Mutations in a minibinder against Tetranychidae vacuolar protein-sorting-associated protein 25

The binder covers a largely helical surface near the N-terminus of vacuolar protein-sorting-associated protein 25, where aromatic rings and prolines lie among polar and charged side chains. Two helices of the 76-residue binder face this patch. All structures and binding outcomes here are computed predictions, not measurements.

Target: MPDPVLSDYWQYNFPPFFTIQPNLETRKAQLEAWSSLILNHCKNNRIFKIDLKKALTEPPFQNASISRGLTLDGLITIFENMKEKGVADWSDKNKSSVFIYWNTPEAWANLIYHWVYNVGYINNVCTLYEIVSGDETVKEPFHGLDYEVLKKSLQVLEKQGKATIISLDDNGGVKFLG

Starting binder: MTEEEEEFEGKLFARMVEYVKKKKKDGKQTKEEIQKPVEKIIKIIKKFPDYPEKLDDKFEDALDKGDFDKALELLQ

A model of the two together, with the target as the first chain:
Amino acid sequence: MPDPVLSDYWQYNFPPFFTIQPNLETRKAQLEAWSSLILNHCKNNRIFKIDLKKALTEPPFQNASISRGLTLDGLITIFENMKEKGVADWSDKNKSSVFIYWNTPEAWANLIYHWVYNVGYINNVCTLYEIVSGDETVKEPFHGLDYEVLKKSLQVLEKQGKATIISLDDNGGVKFLG
Amino acid sequence: MTEEEEEFEGKLFARMVEYVKKKKKDGKQTKEEIQKPVEKIIKIIKKFPDYPEKLDDKFEDALDKGDFDKALELLQ
């Protein structure tokens, strides 16, 4: 079943949407639409990271109903635009996968710290597992958060003086400060 | 897909972008007001390259005015 959010984008079933446009004004509008579409799609499906090779064969980057799909260069162009706007980041120098920040690491950091404060865990050590997979966080927005994005978010808190990272490995822990 | 087909589709994309901008300016950007022109332009794309000679000044004028019904009619 296609993601219902795609019906909000008139561009999605419009065949030239899948070819990066040479006209600069048209391309700007095209790239803005792709960025919005990707962010909403990822948010609704809780996708934190996209593998480019796999993406080329799947919705929303391939639309079988109109026999169109982005090329690899087109997809890279879209993600580079998103990176410039601060809503995506490459996972490696080969650009094989990309983090999609429908919430930024800073936004995740704020949500995690708010929860820690509200449940009374300031000055306590929490494991990374407890934060994103533990029973106490099943209703929190960051439950199931990608570990790499979680690590980035905890580093934001550490820079702010709101956490001390003990370890980011499998037994990783973080102490939250008041 | 040929270079001519890409250029044709690009022109249609540019016209739709301008059409949507005008509807936003007028505060009239309902899904119906946007989706109907989209469907008409998709039909126009499907008729290329059957009638390349019909992509004349009259066709271009219809596109510039956003009269997608007239543009489709000219491809009949």

Each mutant is compared with the baseline, the best design so far. Mutated positions always belong to the binder.

1. The first mutant has tryptophan in place of Glu9 and arginine in place of Ala14. In helix 1, Glu9 lies against target Pro16 and forms a salt bridge with target Arg68, while Ala14 grazes target Thr26. The predicted verdict is weaker binding. Trp9 meets target Phe14 and Pro16 but cannot pair with Arg68, and the binder's Lys21 loses its salt bridge to target Glu25. The lost charge pairs may outweigh the new packing.

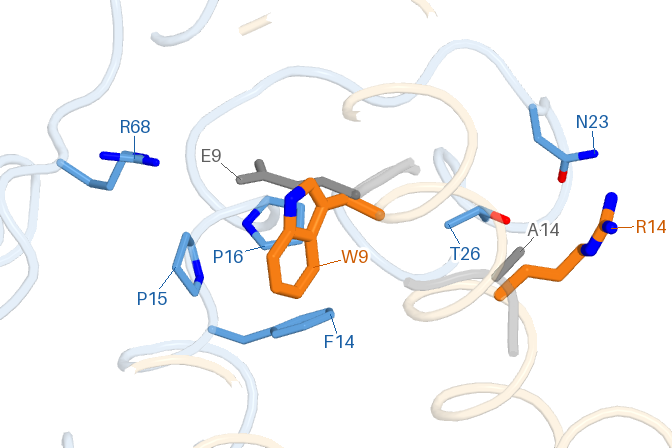
Trp9 and Arg14 near target Phe14, Pro16, Thr26 and Arg68, with old side chains gray, new ones orange and target residues blue. Only one of the repeated predictions is pictured each time, with dashes for its possible hydrogen bonds; the discussion ignores those that don't recur across predictions.

2. Leucine goes in place of Phe13, and asparagine in place of Lys31. Phe13 nestles among target Trp10, Phe14, Pro16, Phe17, Gln21, Thr26 and Gln30; Lys31, in helix 2, brushes target Ser7 and Asp8. Relative to the baseline, this mutant greatly reduces predicted binding. Leu13 misses Phe17 and Gln30, and Asn31 makes no lasting contact. The smaller leucine probably underfills the site, although either mutation could contribute.

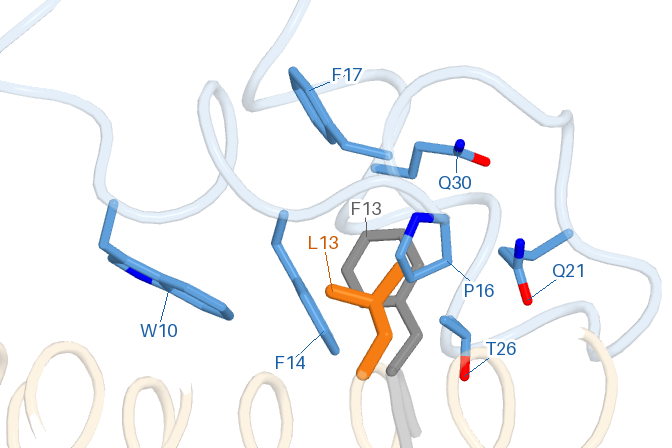
Leucine in place of Phe13, with target Trp10, Phe14, Phe17 and Gln30.

3. The same two contact positions take isoleucine in place of Phe13 and leucine in place of Lys31. The pair seems to diminish predicted affinity sharply. No reliable binding arrangement emerges, so new contacts cannot be assigned. Branched isoleucine may be a poor substitute for a flat ring.

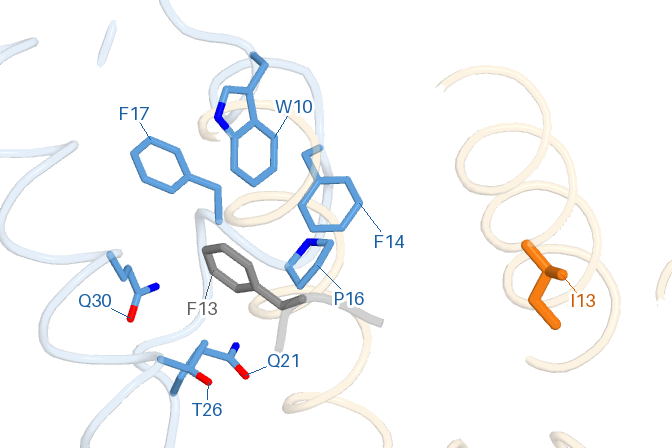
Isoleucine in place of Phe13, overlaid on the earlier pose with target Trp10, Phe14 and Phe17.

4. This mutant has tryptophan in place of Phe13 and asparagine in place of Val38, a helix 2 residue that shares target Trp10 with Phe13. In the modelled complex, the change is strongly affinity-reducing. Trp13 keeps the old contacts except Trp10, which Asn38 only grazes. An oversized ring, a polar group beside the target's indole, or both could be responsible.

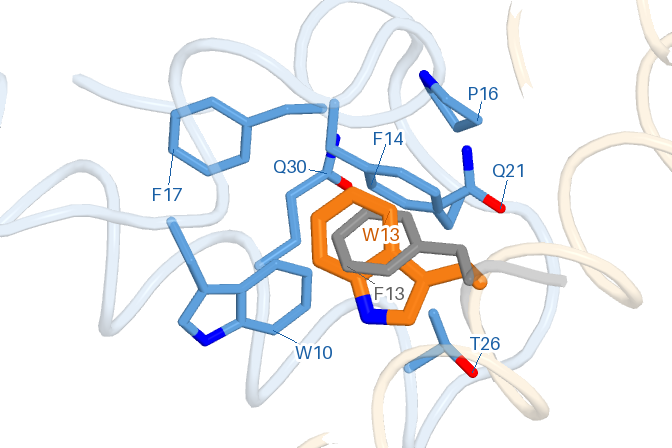
Tryptophan in place of Phe13, with target Trp10, Phe14, Pro16 and Phe17.

5. Asparagine stands in place of Leu12, which skims target Phe14, and histidine in place of Gln35, which has no stable target contact. Predicted binding is much worse. Asn12 still skims Phe14, while His35 rests on target Asp8 and Trp10 and hydrogen-bonds to the Asp8 backbone. These gains do not explain the decline, though asparagine's low helix propensity might.

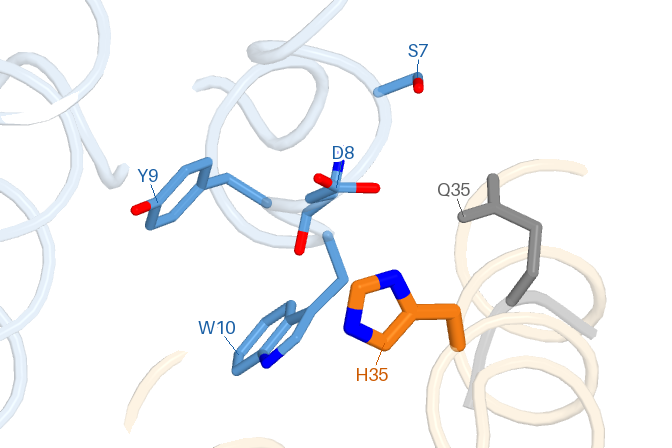
Histidine in place of Gln35, with target Ser7, Asp8, Tyr9 and Trp10.

6. Arginine in place of Glu9, the partner of target Arg68, accompanies proline in place of Phe13, which fills the aromatic patch. The computed effect is a steep loss of binding. The complex cannot be placed with confidence. Proline probably distorts helix 1 as well as removing the ring, and Arg9 could repel Arg68.

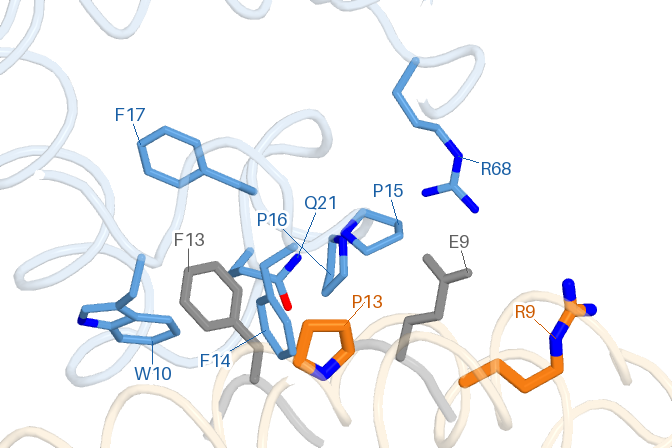
Pro13 and Arg9, overlaid on the earlier pose with target Phe14, Pro16 and Arg68.

7. Glutamine goes in place of Glu18, which makes no persistent target contact, and threonine in place of Ile45, which covers target Pro15 and Pro16 from helix 2. Predicted affinity appears diminished. Neither new residue holds on to the target. Losing the proline contacts with nothing in return may be the cost, though the two mutations are not separated.

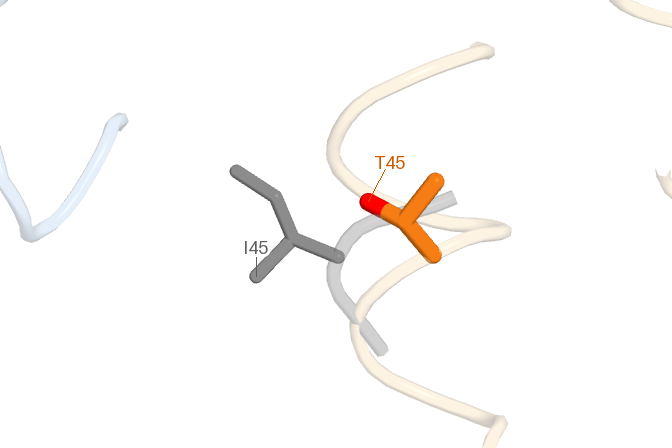
Threonine in place of Ile45, with the old binder overlaid on the new pose and no target residue near enough to draw.

8. This mutant has leucine in place of both Phe13 and Met16, neighbors on one helix face that both touch target Trp10 and Phe14. The change is predicted to be strongly affinity-reducing. No dependable pose results. Both leucines are hydrophobic, which suggests that shape matters here as well.

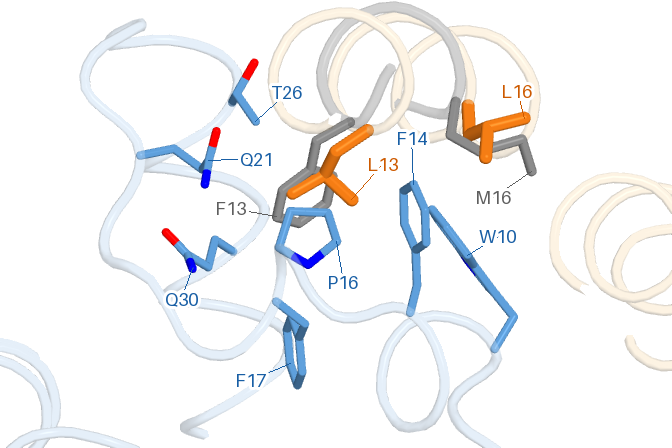
Leucines in place of Phe13 and Met16, with target Trp10, Phe14 and Phe17.

9. Glutamine in place of Gly10, which just reaches target Gln21, joins leucine in place of Phe13 in the aromatic patch. The predicted verdict is far weaker binding. The binder's Gln10 finds target Pro22 and Leu13 gains target Gln11, but Phe17 and Gln30 are again out of reach. Leu13 has now fared badly with three different partners, implicating the missing ring.

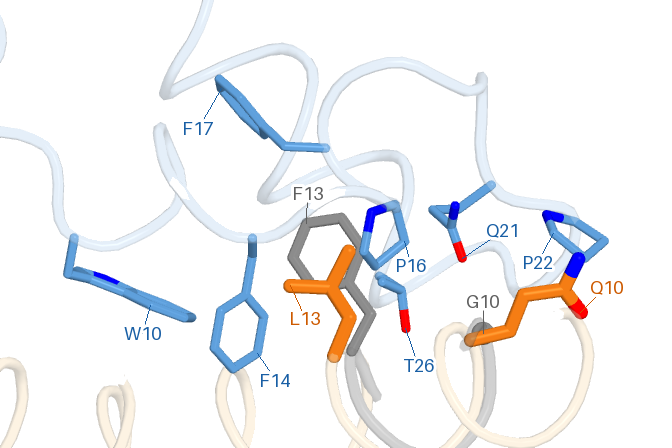
Binder Leu13 and Gln10, with target Phe17, Gln21 and Pro22.

10. Isoleucine stands in place of Met16, which contacts target Trp10 and Phe14, and leucine in place of Val17, which contacts target Ala29. Against the baseline, this reduces modelled binding. Ile16 keeps both partners and Leu17 adds target Trp10 and Thr26, but the binder's Lys21 parts from target Glu25. Extra bulk may disturb the seating of helix 1.

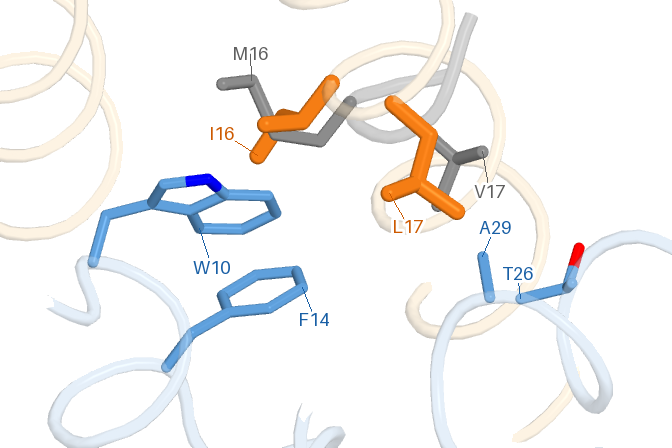
Leu17 and Ile16, with target Trp10, Phe14, Thr26 and Ala29.

11. Serine goes in place of Ala14, on the fringe of target Thr26, and isoleucine in place of Val17, against target Ala29. Predicted affinity seems to fall sharply. Ser14 stays marginal, while Ile17 adds target Trp10 and Thr26. The contacts offer no clear cause, but a larger residue 17 again accompanies a decline.

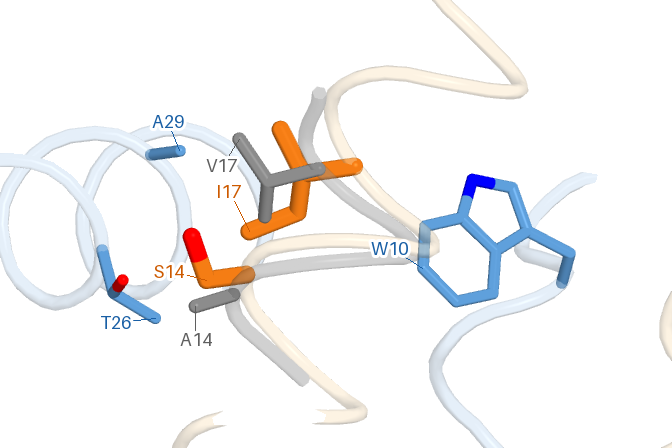
Ile17 and Ser14, with target Trp10, Thr26 and Ala29.

12. This mutant has tyrosine in place of Phe13, in the aromatic patch, and aspartate in place of Gln35, which lacks a stable target partner. The modelled change is affinity-enhancing, and the mutant becomes the baseline. Tyr13 retains every phenylalanine contact. Asp35 and the binder's Glu39 meet target Trp10, and Lys31 hydrogen-bonds to the backbone of target Asp8, although Glu9 loses its salt bridge. Tyrosine plausibly preserves the ring's fit while offering a hydroxyl to polar neighbors, but neither mutation is tested alone.

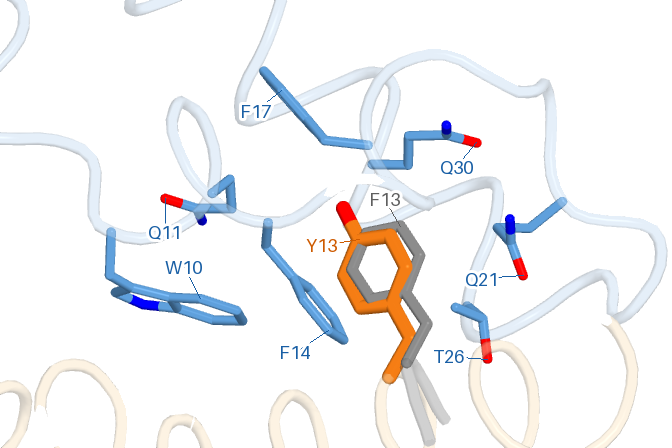
Tyrosine in place of Phe13, with target Trp10, Phe14, Phe17, Gln21 and Gln30.

13. Threonine stands in place of Val17, against target Ala29, and leucine in place of Ile42, which in this baseline contacts target Trp10 and Phe14. Predicted binding worsens. Thr17 only brushes target Thr26 and Ala29, Leu42 moves to target Pro15, and Asp35 leaves Trp10. Position 17 may need both valine's size and its nonpolar character, though Leu42's lost aromatic contacts could equally matter.

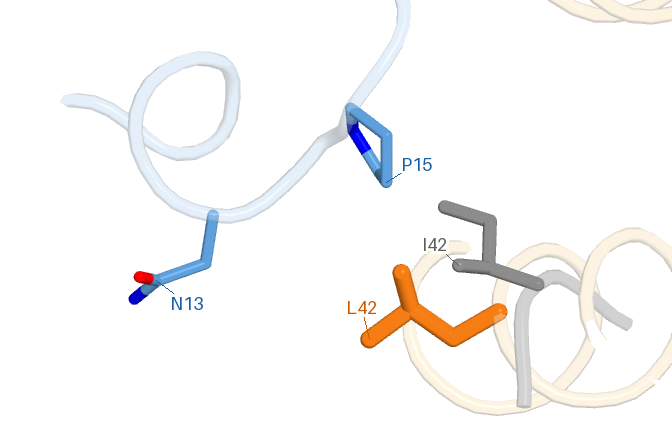
Leucine in place of Ile42 near target Asn13 and Pro15, with the old binder overlaid on the new pose.

14. Proline goes in place of Val20, which leans on target Trp10, and asparagine in place of Lys31, which bonds to the target's Asp8 backbone. The mutant greatly reduces computed binding. Both contacts vanish, and the binder's Tyr13, Asp35 and Glu39 also lose Trp10. Proline probably bends helix 1, and asparagine may be too short to reach Asp8.

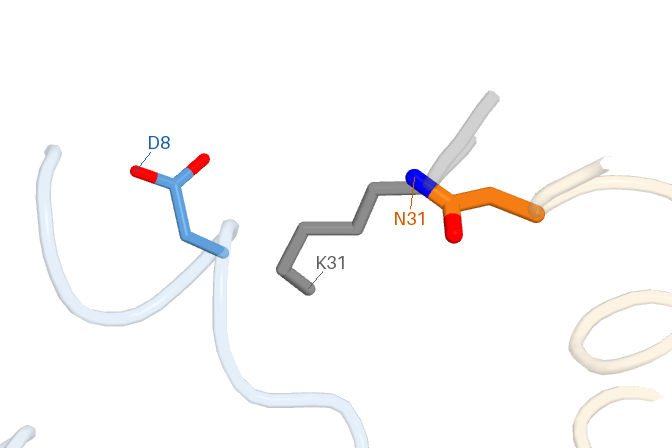
Asparagine in place of Lys31, with target Asp8.

15. Isoleucine in place of Glu9, which rests on target Pro16, comes with glutamine in place of Asp35, which touches target Trp10. Predicted affinity appears much diminished. The binder shifts, neither new residue keeps a target contact, and Tyr13 loses Trp10. Either acidic residue may help position the binder; tyrosine evidently does not suffice in this setting.

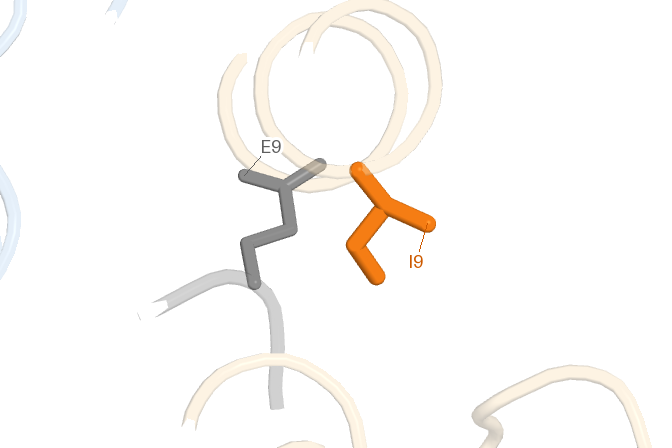
Isoleucine in place of Glu9, with the old binder overlaid on the new pose and no target residue within drawing range.

16. This mutant has leucine in place of Ile41 and arginine in place of Ile45, helix 2 residues with no stable target contact in this baseline. The change is predicted to enhance affinity and is retained. Leu41 reaches target Phe14, Glu9 regains target Arg68, and the binder's Ile34 returns to target Trp10, while Leu12 and Met16 lose Phe14 and Lys31 loses its hydrogen bond. Leucine's different branching may suit Phe14. Arg45 sits near the like-charged Arg68, so its contacts do not explain the gain.

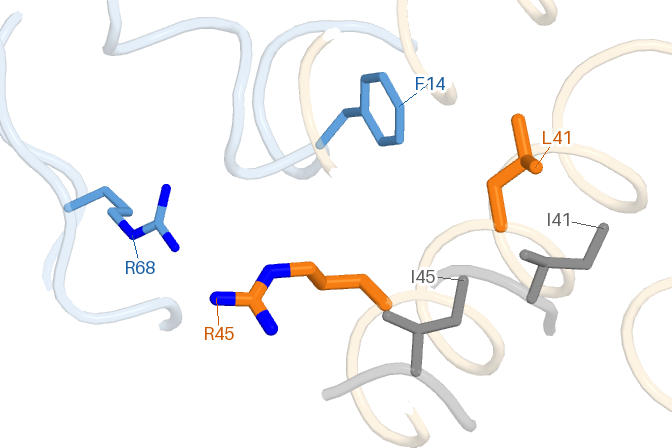
Leu41 and Arg45, with target Phe14 and Arg68, and the old binder overlaid on the new pose.

Mutant 16 is the best design overall, with a confidently modelled interface and better predicted binding than the start. It carries Tyr13, Asp35, Leu41 and Arg45.

Final binder: MTEEEEEFEGKLYARMVEYVKKKKKDGKQTKEEIDKPVEKLIKIRKKFPDYPEKLDDKFEDALDKGDFDKALELLQ

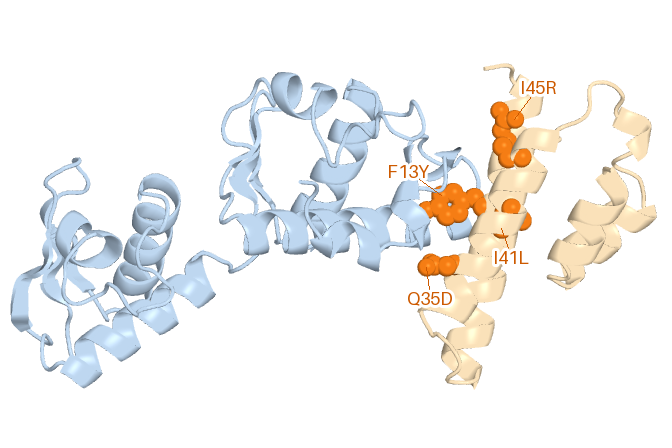
The final complex, with the target pale blue, the binder pale orange and side chains differing from the start as orange spheres.

The predictions favor tyrosine or phenylalanine at binder position 13, reaching across the target's aromatic patch to Phe17 and Gln30. Around it they favor nonpolar side chains: Met16, Val20, Ile34 and Val38 on target Trp10, Leu41 on target Phe14, and a compact Val17 on target Ala29. At the edges, binder Glu9 and Lys21 pair with target Arg68 and Glu25. Asp35 and Arg45 each arrive with a favorable mutant, but neither has an established benefit of its own.

Since every mutant pairs two mutations, individual preferences remain inferences. The predictions argue against aliphatic residues or tryptophan at position 13, proline within helix 1, larger or polar residues at 17, and removing the acid at 9. Added contacts alone do not assure better predicted binding on this surface.